Reading an antibody interface on a gp6-like connector protein

The target is a phage gp6-like head-tail connector protein from a Candidatus Falkowbacteria bacterium, possibly just one domain of it: MGTYISQSDVENVFGEDNVLVWSDLDASDSVDATRIATGIATAEEDVENRFRDGDYAIPFSSALSTIKDWCAKLAGLWLYECRPKRDSDTDDEYYAKMREQVDVDIDAYTSGQRRLNLTRADSGSPRAPVVV

The starting binder is an antibody Fv: VH: EVQLQESGPSLVKPSQTLSLTCSVTGDSVANQGWSWIRKFPGNKLEYMGYILKPGPIYYHPSLKSRISITRDTSKNQHYLQLSSVTTEDTATYYCANNNFKYWGEGTLVTVSA VL: DIVLTQSPATLSVTPGDSVSLSCRASQSVYRRLHWYQQKSHESPRLLIKYASTRVSGIPSRFSGSGSGTDFTLSINSVETEDFGMYFCQQDYRPPYTFGGGTKLEIK

Backbone model:
Amino acid sequence: MGTYISQSDVENVFGEDNVLVWSDLDASDSVDATRIATGIATAEEDVENRFRDGDYAIPFSSALSTIKDWCAKLAGLWLYECRPKRDSDTDDEYYAKMREQVDVDIDAYTSGQRRLNLTRADSGSPRAPVVV
Amino acid sequence: EVQLQESGPSLVKPSQTLSLTCSVTGDSVANQGWSWIRKFPGNKLEYMGYILKPGPIYYHPSLKSRISITRDTSKNQHYLQLSSVTTEDTATYYCANNNFKYWGEGTLVTVSA
Amino acid sequence: DIVLTQSPATLSVTPGDSVSLSCRASQSVYRRLHWYQQKSHESPRLLIKYASTRVSGIPSRFSGSGSGTDFTLSINSVETEDFGMYFCQQDYRPPYTFGGGTKLEIK
Repeated sequence: MGTYISQSDVENVFGEDNVLVWSDLDASDSVDATRIATGIATAEEDVENRFRDGDYAIPFSSALSTIKDWCAKLAGLWLYECRPKRDSDTDDEYYAKMREQVDVDIDAYTSGQRRLNLTRADSGSPRAPVVV
Repeated sequence: EVQLQESGPSLVKPSQTLSLTCSVTGDSVANQGWSWIRKFPGNKLEYMGYILKPGPIYYHPSLKSRISITRDTSKNQHYLQLSSVTTEDTATYYCANNNFKYWGEGTLVTVSA
Repeated sequence: DIVLTQSPATLSVTPGDSVSLSCRASQSVYRRLHWYQQKSHESPRLLIKYASTRVSGIPSRFSGSGSGTDFTLSINSVETEDFGMYFCQQDYRPPYTFGGGTKLEIK
């Protein structure tokens, strides 16, 4: 489905019922696979762009559990937060804290406070640069 | 070093379709996502839309009936089409990558009868 | 739509002054607020991403703060090359929007 995560990764974080409801803008009582794929693509590109032109090769050299966790959380948060008819919800604060924690976690790696065990972007590349 | 360059007409008549090309050098257009932004007279910026790396597209709702963003990996370009233009579409049009590190120089498009 | 309101609209200063530019969102955008500079005849230039993270190559006199609805771009000791337009932008919730801008000009 995505480069690093699948629909089931998002469901493992948020539950199948939530993913169904948040994706189903047409009230079809089934998941909208296209909308879920868009959420996954949005989240994966967001994470990649935070690291692009930095210390790590993009695409990431492996789908570490840390990267999958960020992507799964951001994908489900996109599904939750970007619903066009969403009213205020008692869960809004819970999901806002989740988003903040993901952003803080990612910042720790992009700033160099913490390191991922992945191929580096420049001298650590196992291959010659690909030129298009 | 990624570089972006917009090209297309500088003058378009009302009701016509505005077509702009963003040529990408230094990387493949397939390796990341791309955005279109415009700046109106008076320094107002509008985020028009984007295409994500795997293909999904976002369009600004006010433009969604008139806008198309596409890409062509063989030419290493991505494109903006805006149909049924009016004088309100007069702006400088920019292409950028989706993290906004790289921007084209911008191209002024005037819509005038 | 999330409206970003920037103030002041124009800020006249002397080189060496320190200034703060405000951006207020009509609803929380968390940390998904970014700051751009645009000088005359140039493309926009990303300065600060995610409220407070300075982009590589941006001078340390630029800093960002805030979260939720209230954000500030600070410039410590303005230099002559800093004059121009400054925009905030949110990418939390579509449609993604920019603020109206603050013009920083020489007094």

The site is mostly helical and rich in charge. Residues of the binder carry H: or L: for heavy or light chain, numbered sequentially along each; unprefixed residues are the target's. The heavy chain covers Thr38, Ala41, Thr42 and Asn49, hydrogen-bonds to Glu45, forms salt bridges with Glu48 and Asp53, and rests against Arg52. The light chain meets Asp46, Arg50, Glu81, Cys82, Ala96, Arg99 and Asp107. Every structure and outcome here is computed, and no affinity has been measured.

We begin with asparagine in place of L:Arg32, a CDR-L1 residue that forms a salt bridge with Asp46 while lying close to Arg50 and Arg99. The predicted effect on binding is strongly unfavorable. No reliable pose emerges. Asparagine is short and neutral, so losing the salt bridge probably costs more than is gained by easing the repulsion.

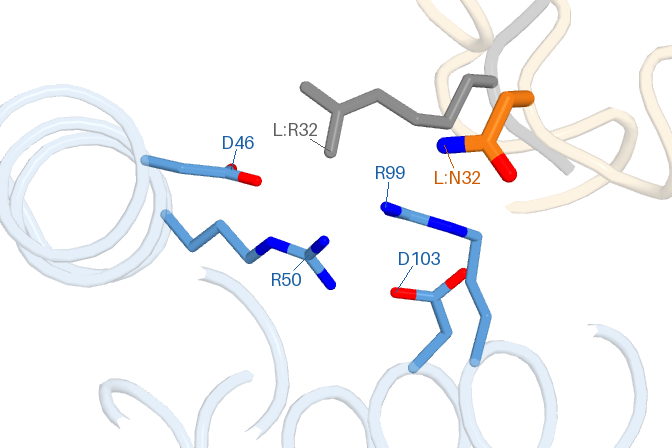
Asparagine at L:32, overlaid on the earlier pose near Asp46, Arg50 and Arg99, with the old side chain gray, the new one orange and target residues blue. Throughout, dashed lines are the polar contacts of just the one model drawn; a bond that most other predictions lack is treated as absent in the text.

Next comes arginine in place of H:Ser28, in CDR-H1, which has no consistent contact with the target. The model expects binding to fall sharply. It cannot place the complex with confidence, and the serine's contacts offer no explanation.

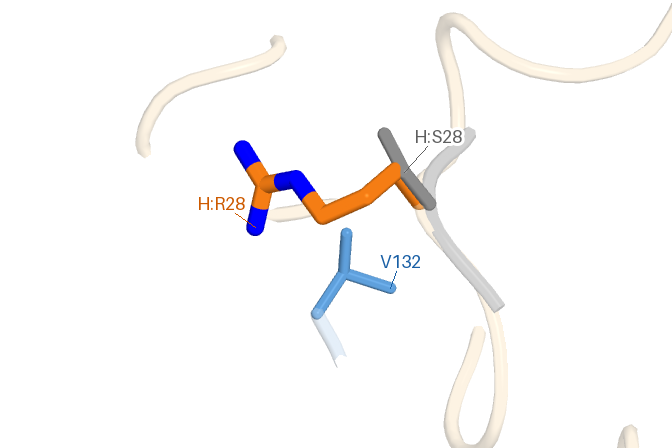
Arginine at H:28, overlaid on the earlier pose, with Val132.

Now we put glutamate in place of L:Tyr30, whose ring lies against Ala96 from CDR-L1. The computed call is much worse. Again the pose is uncertain; plausibly a carboxylate is a poor replacement for a ring covering a small nonpolar side chain.

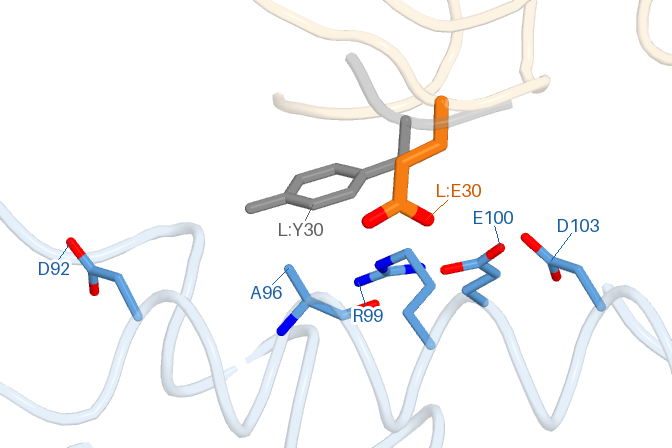
Glutamate at L:30, with Ala96, Arg99, Glu100 and Asp103.

The next step is phenylalanine in place of L:Tyr50, in CDR-L2, which hydrogen-bonds to Asp46 and leans on Arg50. The substitution is roughly neutral for predicted affinity. The ring stays on Arg50 without the hydrogen bond, while H:Pro56 and H:Lys101 lose their packing on Thr38 and Asp53. The hydroxyl appears dispensable, but removing it brings no gain, so tyrosine stays.

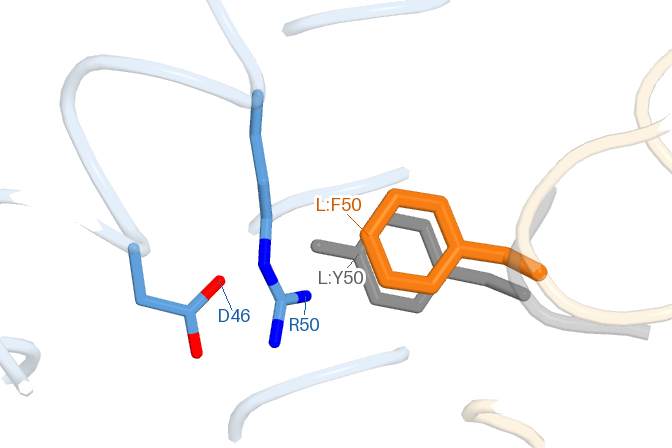
Phenylalanine at L:50, with Asp46 and Arg50.

In CDR-H2 we try asparagine in place of H:Pro56, which sits against Thr38. The bottom line is that modelled binding is essentially unaffected. Asparagine hydrogen-bonds to Thr38 and packs against both it and Ala41, but the pose shifts. The backbone of H:Asn31 gains a hydrogen bond to Arg52, while L:Tyr50 loses both its partners, H:Lys101 loses its packing on Asp53, and L:Arg93 approaches the like-charged Arg83. Gains and losses seem to cancel, and the starting sequence remains the working design.

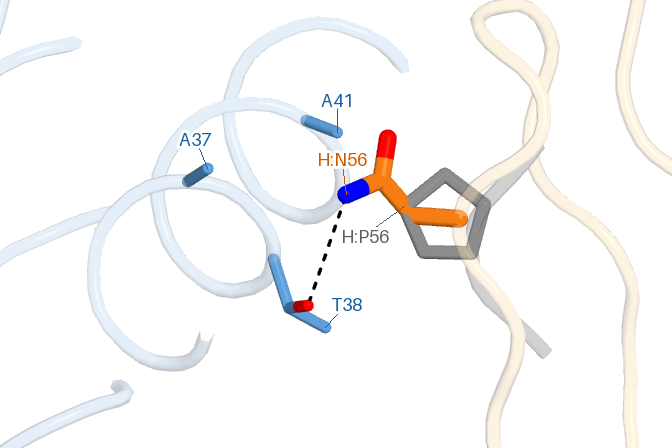
Asparagine at H:56, with Ala37, Thr38 and Ala41.

Then comes tyrosine in place of L:Arg32, the partner of Asp46. The predicted effect is heavily unfavorable. There is no trustworthy pose, which suggests that length and a hydrogen-bonding tip cannot stand in for positive charge.

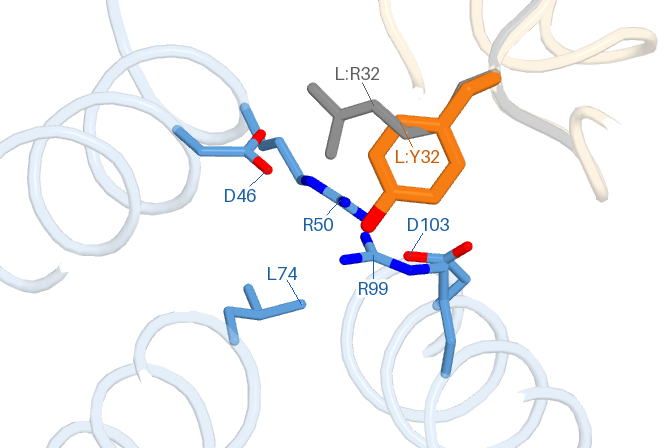
Tyrosine at L:32, overlaid on the earlier pose, with Asp46, Arg50 and Arg99.

Moving to CDR-L3, we put leucine in place of L:Tyr92, which packs against Glu81 and Arg99. The model expects binding to rise substantially, and this becomes the working design. Leucine touches the same two residues, while neighboring L:Arg93 gains a salt bridge to Glu81 and L:Pro94 leaves Cys82. A smaller nonpolar side chain may fit better against the aliphatic parts of Glu81 and Arg99, letting the loop settle.

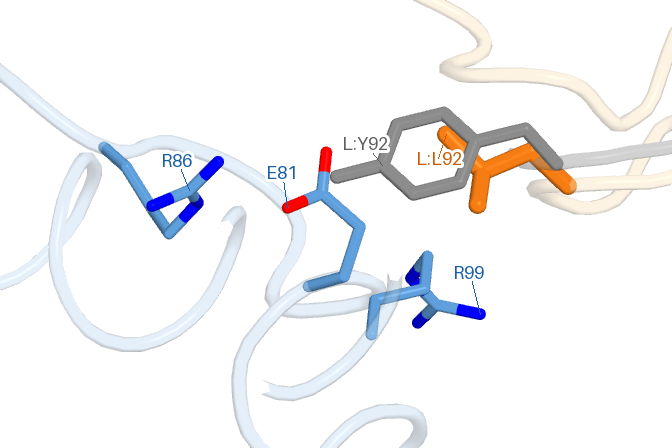
Leucine at L:92, with Glu81, Arg86 and Arg99.

We follow with arginine in place of that L:Leu92, still against Glu81 and Arg99. The computed call is far worse. The model finds no dependable pose. Arginine could in principle pair with Glu81, but it would also bring a long, charged side chain beside Arg99, the likely trouble. Leucine stays.

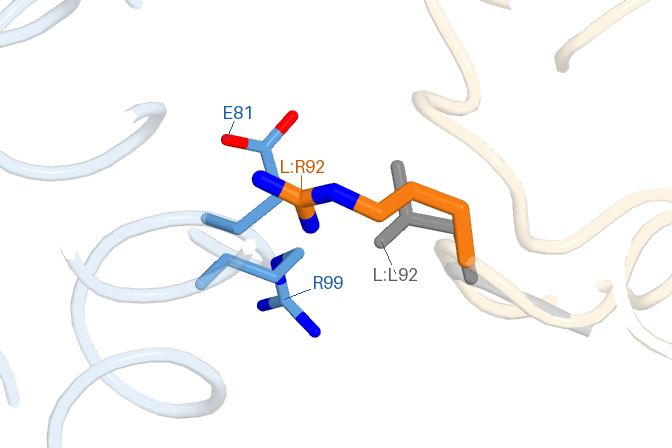
Arginine at L:92, overlaid on the earlier pose, with Glu81 and Arg99.

Next door we try lysine in place of L:Arg93, which packs against Glu81 and Cys82, engages Glu81 through a salt bridge and a hydrogen bond to its backbone, and lies near Arg86. The substitution enhances predicted affinity and joins the working design. Lysine keeps the packing and the backbone hydrogen bond, but loses both the salt bridge and the close approach to Arg86. Escaping that repulsion may be worth more than the ion pair.

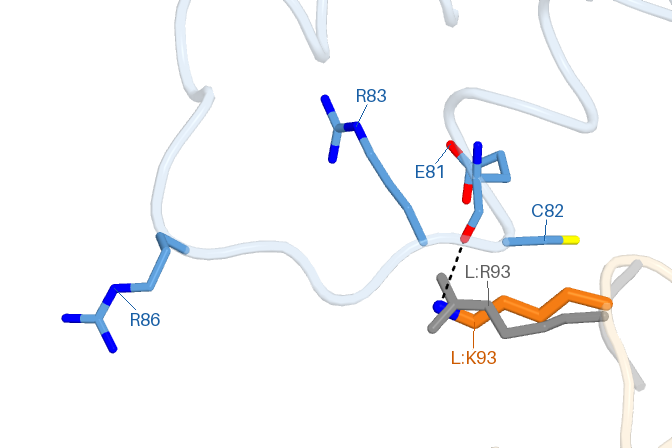
Lysine at L:93, with Glu81, Cys82, Arg83 and Arg86.

The same exchange in CDR-L1 puts lysine in place of L:Arg32, which bridges to Asp46 near Arg50 and Arg99. The upshot is poorer modelled binding. Lysine keeps the salt bridge and is no longer close to Arg99, though it remains near Arg50, and L:Leu92 loses contact with Glu81. Charge seems enough to hold the pose, but arginine's broader guanidinium group may support the surrounding fit better.

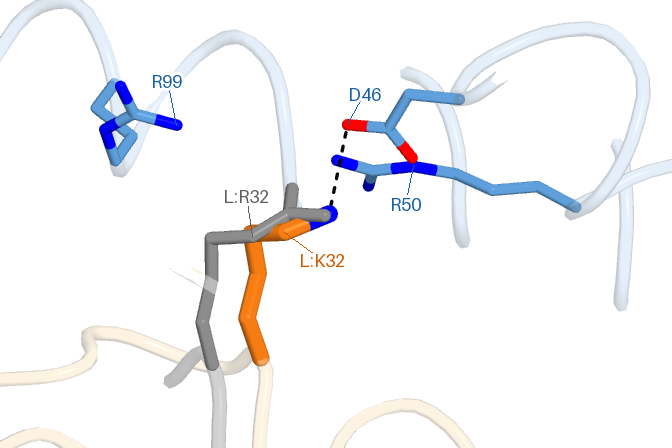
Lysine at L:32, with Asp46, Arg50 and Arg99.

Now we put phenylalanine in place of L:Arg32, again facing Asp46. The predicted effect is strongly unfavorable. No convincing pose results. Aromatic rings can stack on arginines such as Arg50 and Arg99, but that possibility apparently cannot make up for leaving Asp46 without its ionic partner.

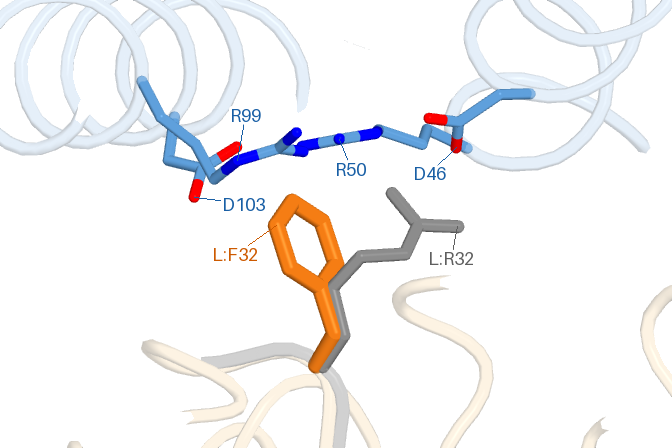
Phenylalanine at L:32, overlaid on the earlier pose, with Asp46, Arg50 and Arg99.

Back in CDR-H2, we try isoleucine in place of H:Pro56, against Thr38. The model expects binding to rise, and the mutation is carried forward. Isoleucine also packs on Thr38, and across the interface L:Arg31 recovers the salt bridge to Asp107 that it had at the start. A branched hydrophobic side chain may cover the threonine's methyl group better than proline or asparagine, though the local contacts alone do not explain the gain.

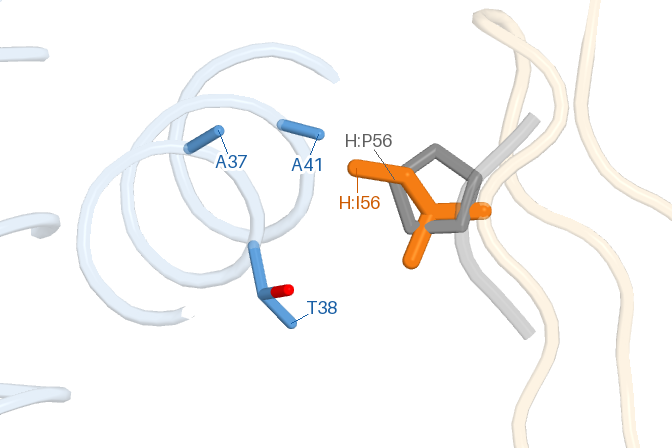
Isoleucine at H:56, with Ala37, Thr38 and Ala41.

Next is aspartate in place of L:Tyr30, which now lies against both Ala96 and Arg99. The computed call is worse. Aspartate packs on Arg99 and forms a salt bridge with it, but gives up Ala96. L:Leu92 trades Glu81 for Arg99, L:Lys93 leaves Cys82, L:Arg32 is no longer close to Arg99, and H:Asn99 gains a hydrogen bond to the backbone of Asn49. The electrostatics look attractive, yet taken with the glutamate result, this suggests the ring's packing matters more.

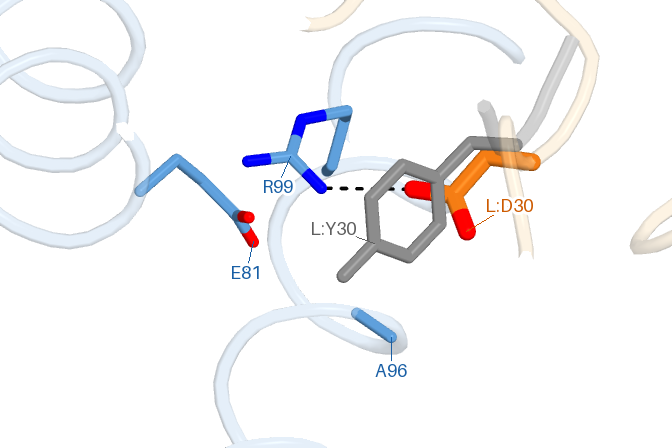
Aspartate at L:30, with Glu81, Ala96 and Arg99.

In CDR-H3 we put glutamine in place of H:Tyr102, which lies against Asp53 and hydrogen-bonds to it. The substitution is about neutral for predicted affinity, and we keep tyrosine. Glutamine makes no lasting contact, and H:Lys101 also loses its salt bridge to Asp53. That so much can go with so little effect suggests this loop residue of the target contributes little.

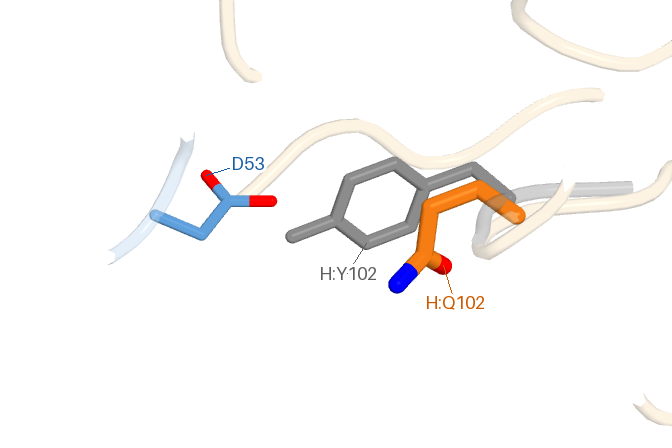
Glutamine at H:102, with Asp53.

Then we try aspartate in place of L:Arg32, amid Asp46, Arg50 and Arg99. The bottom line is much poorer modelled binding. The complex has no reliable pose. An acid might suit the two arginines, but it turns the attraction to Asp46 into a likely repulsion.

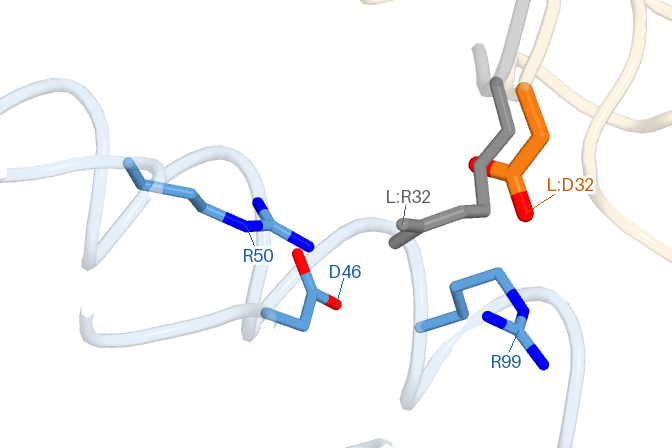
Aspartate at L:32, overlaid on the earlier pose, with Asp46, Arg50 and Arg99.

In CDR-H1 we put serine in place of H:Gln32, which rests on Arg52. The predicted effect is close to nil, so glutamine stays. Serine only grazes Glu45 and Arg52; H:Lys53 loses its backbone hydrogen bond to Glu45, while L:Tyr30 gains a hydrogen bond to Glu81. These changes may offset each other, and the packing on Arg52 seems a minor contribution.

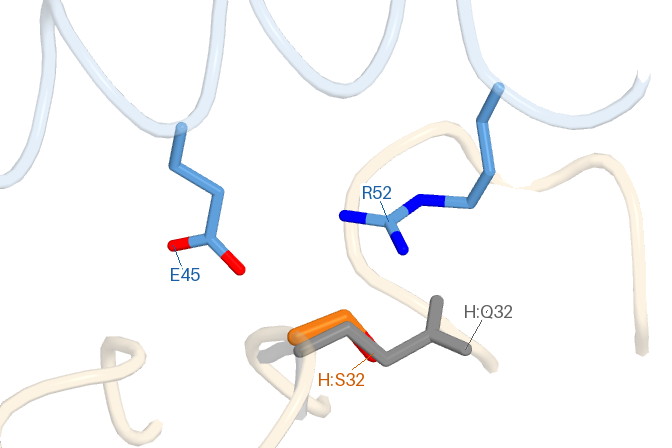
Serine at H:32, with Glu45 and Arg52.

The best design overall carries L:Leu92, L:Lys93 and H:Ile56. It has a confidently modelled interface and is predicted to bind far better than the start: VH: EVQLQESGPSLVKPSQTLSLTCSVTGDSVANQGWSWIRKFPGNKLEYMGYILKPGIIYYHPSLKSRISITRDTSKNQHYLQLSSVTTEDTATYYCANNNFKYWGEGTLVTVSA VL: DIVLTQSPATLSVTPGDSVSLSCRASQSVYRRLHWYQQKSHESPRLLIKYASTRVSGIPSRFSGSGSGTDFTLSINSVETEDFGMYFCQQDLKPPYTFGGGTKLEIK

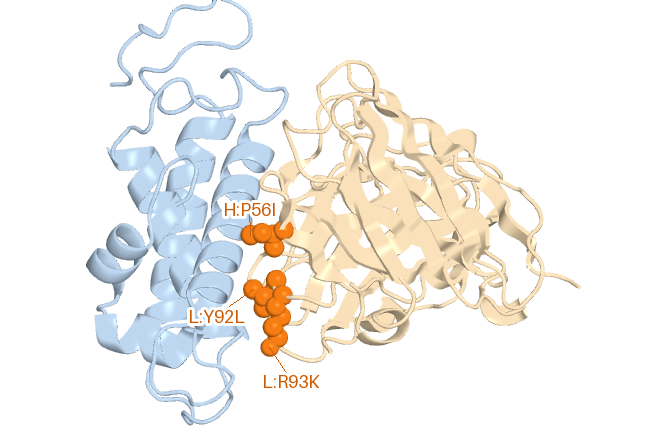
The whole final complex, with the target pale blue, the binder pale orange and side chains that differ from the start as orange spheres.

What the predictions favor, above all, is arginine at L:32 paired with Asp46, despite the positive charges nearby. Lysine is a weaker substitute, and the neutral and acidic replacements tried all cost the pose. Around it they favor packing over added charge: tyrosine at L:30 over Ala96 and Arg99, and a compact hydrophobic leucine at L:92 against Glu81. Lysine is preferred to arginine at L:93, by Cys82, and isoleucine suits H:56 on Thr38.

The final model also keeps hydrogen bonds to Glu45 from H:Asn98 and the backbones of H:Gly33 and H:Lys53, packing by H:Leu52 and H:Pro54 around Ala41, and salt bridges from H:Lys53 to Glu48 and L:Arg31 to Asp107, though none of these positions is mutated here. The hydroxyl of L:Tyr50 and the side chains at H:32 and H:102 look more forgiving. The predictions argue against acids at L:30, arginine at L:92 or H:28, and assuming that a new salt bridge or hydrogen bond will pay for the contacts it displaces.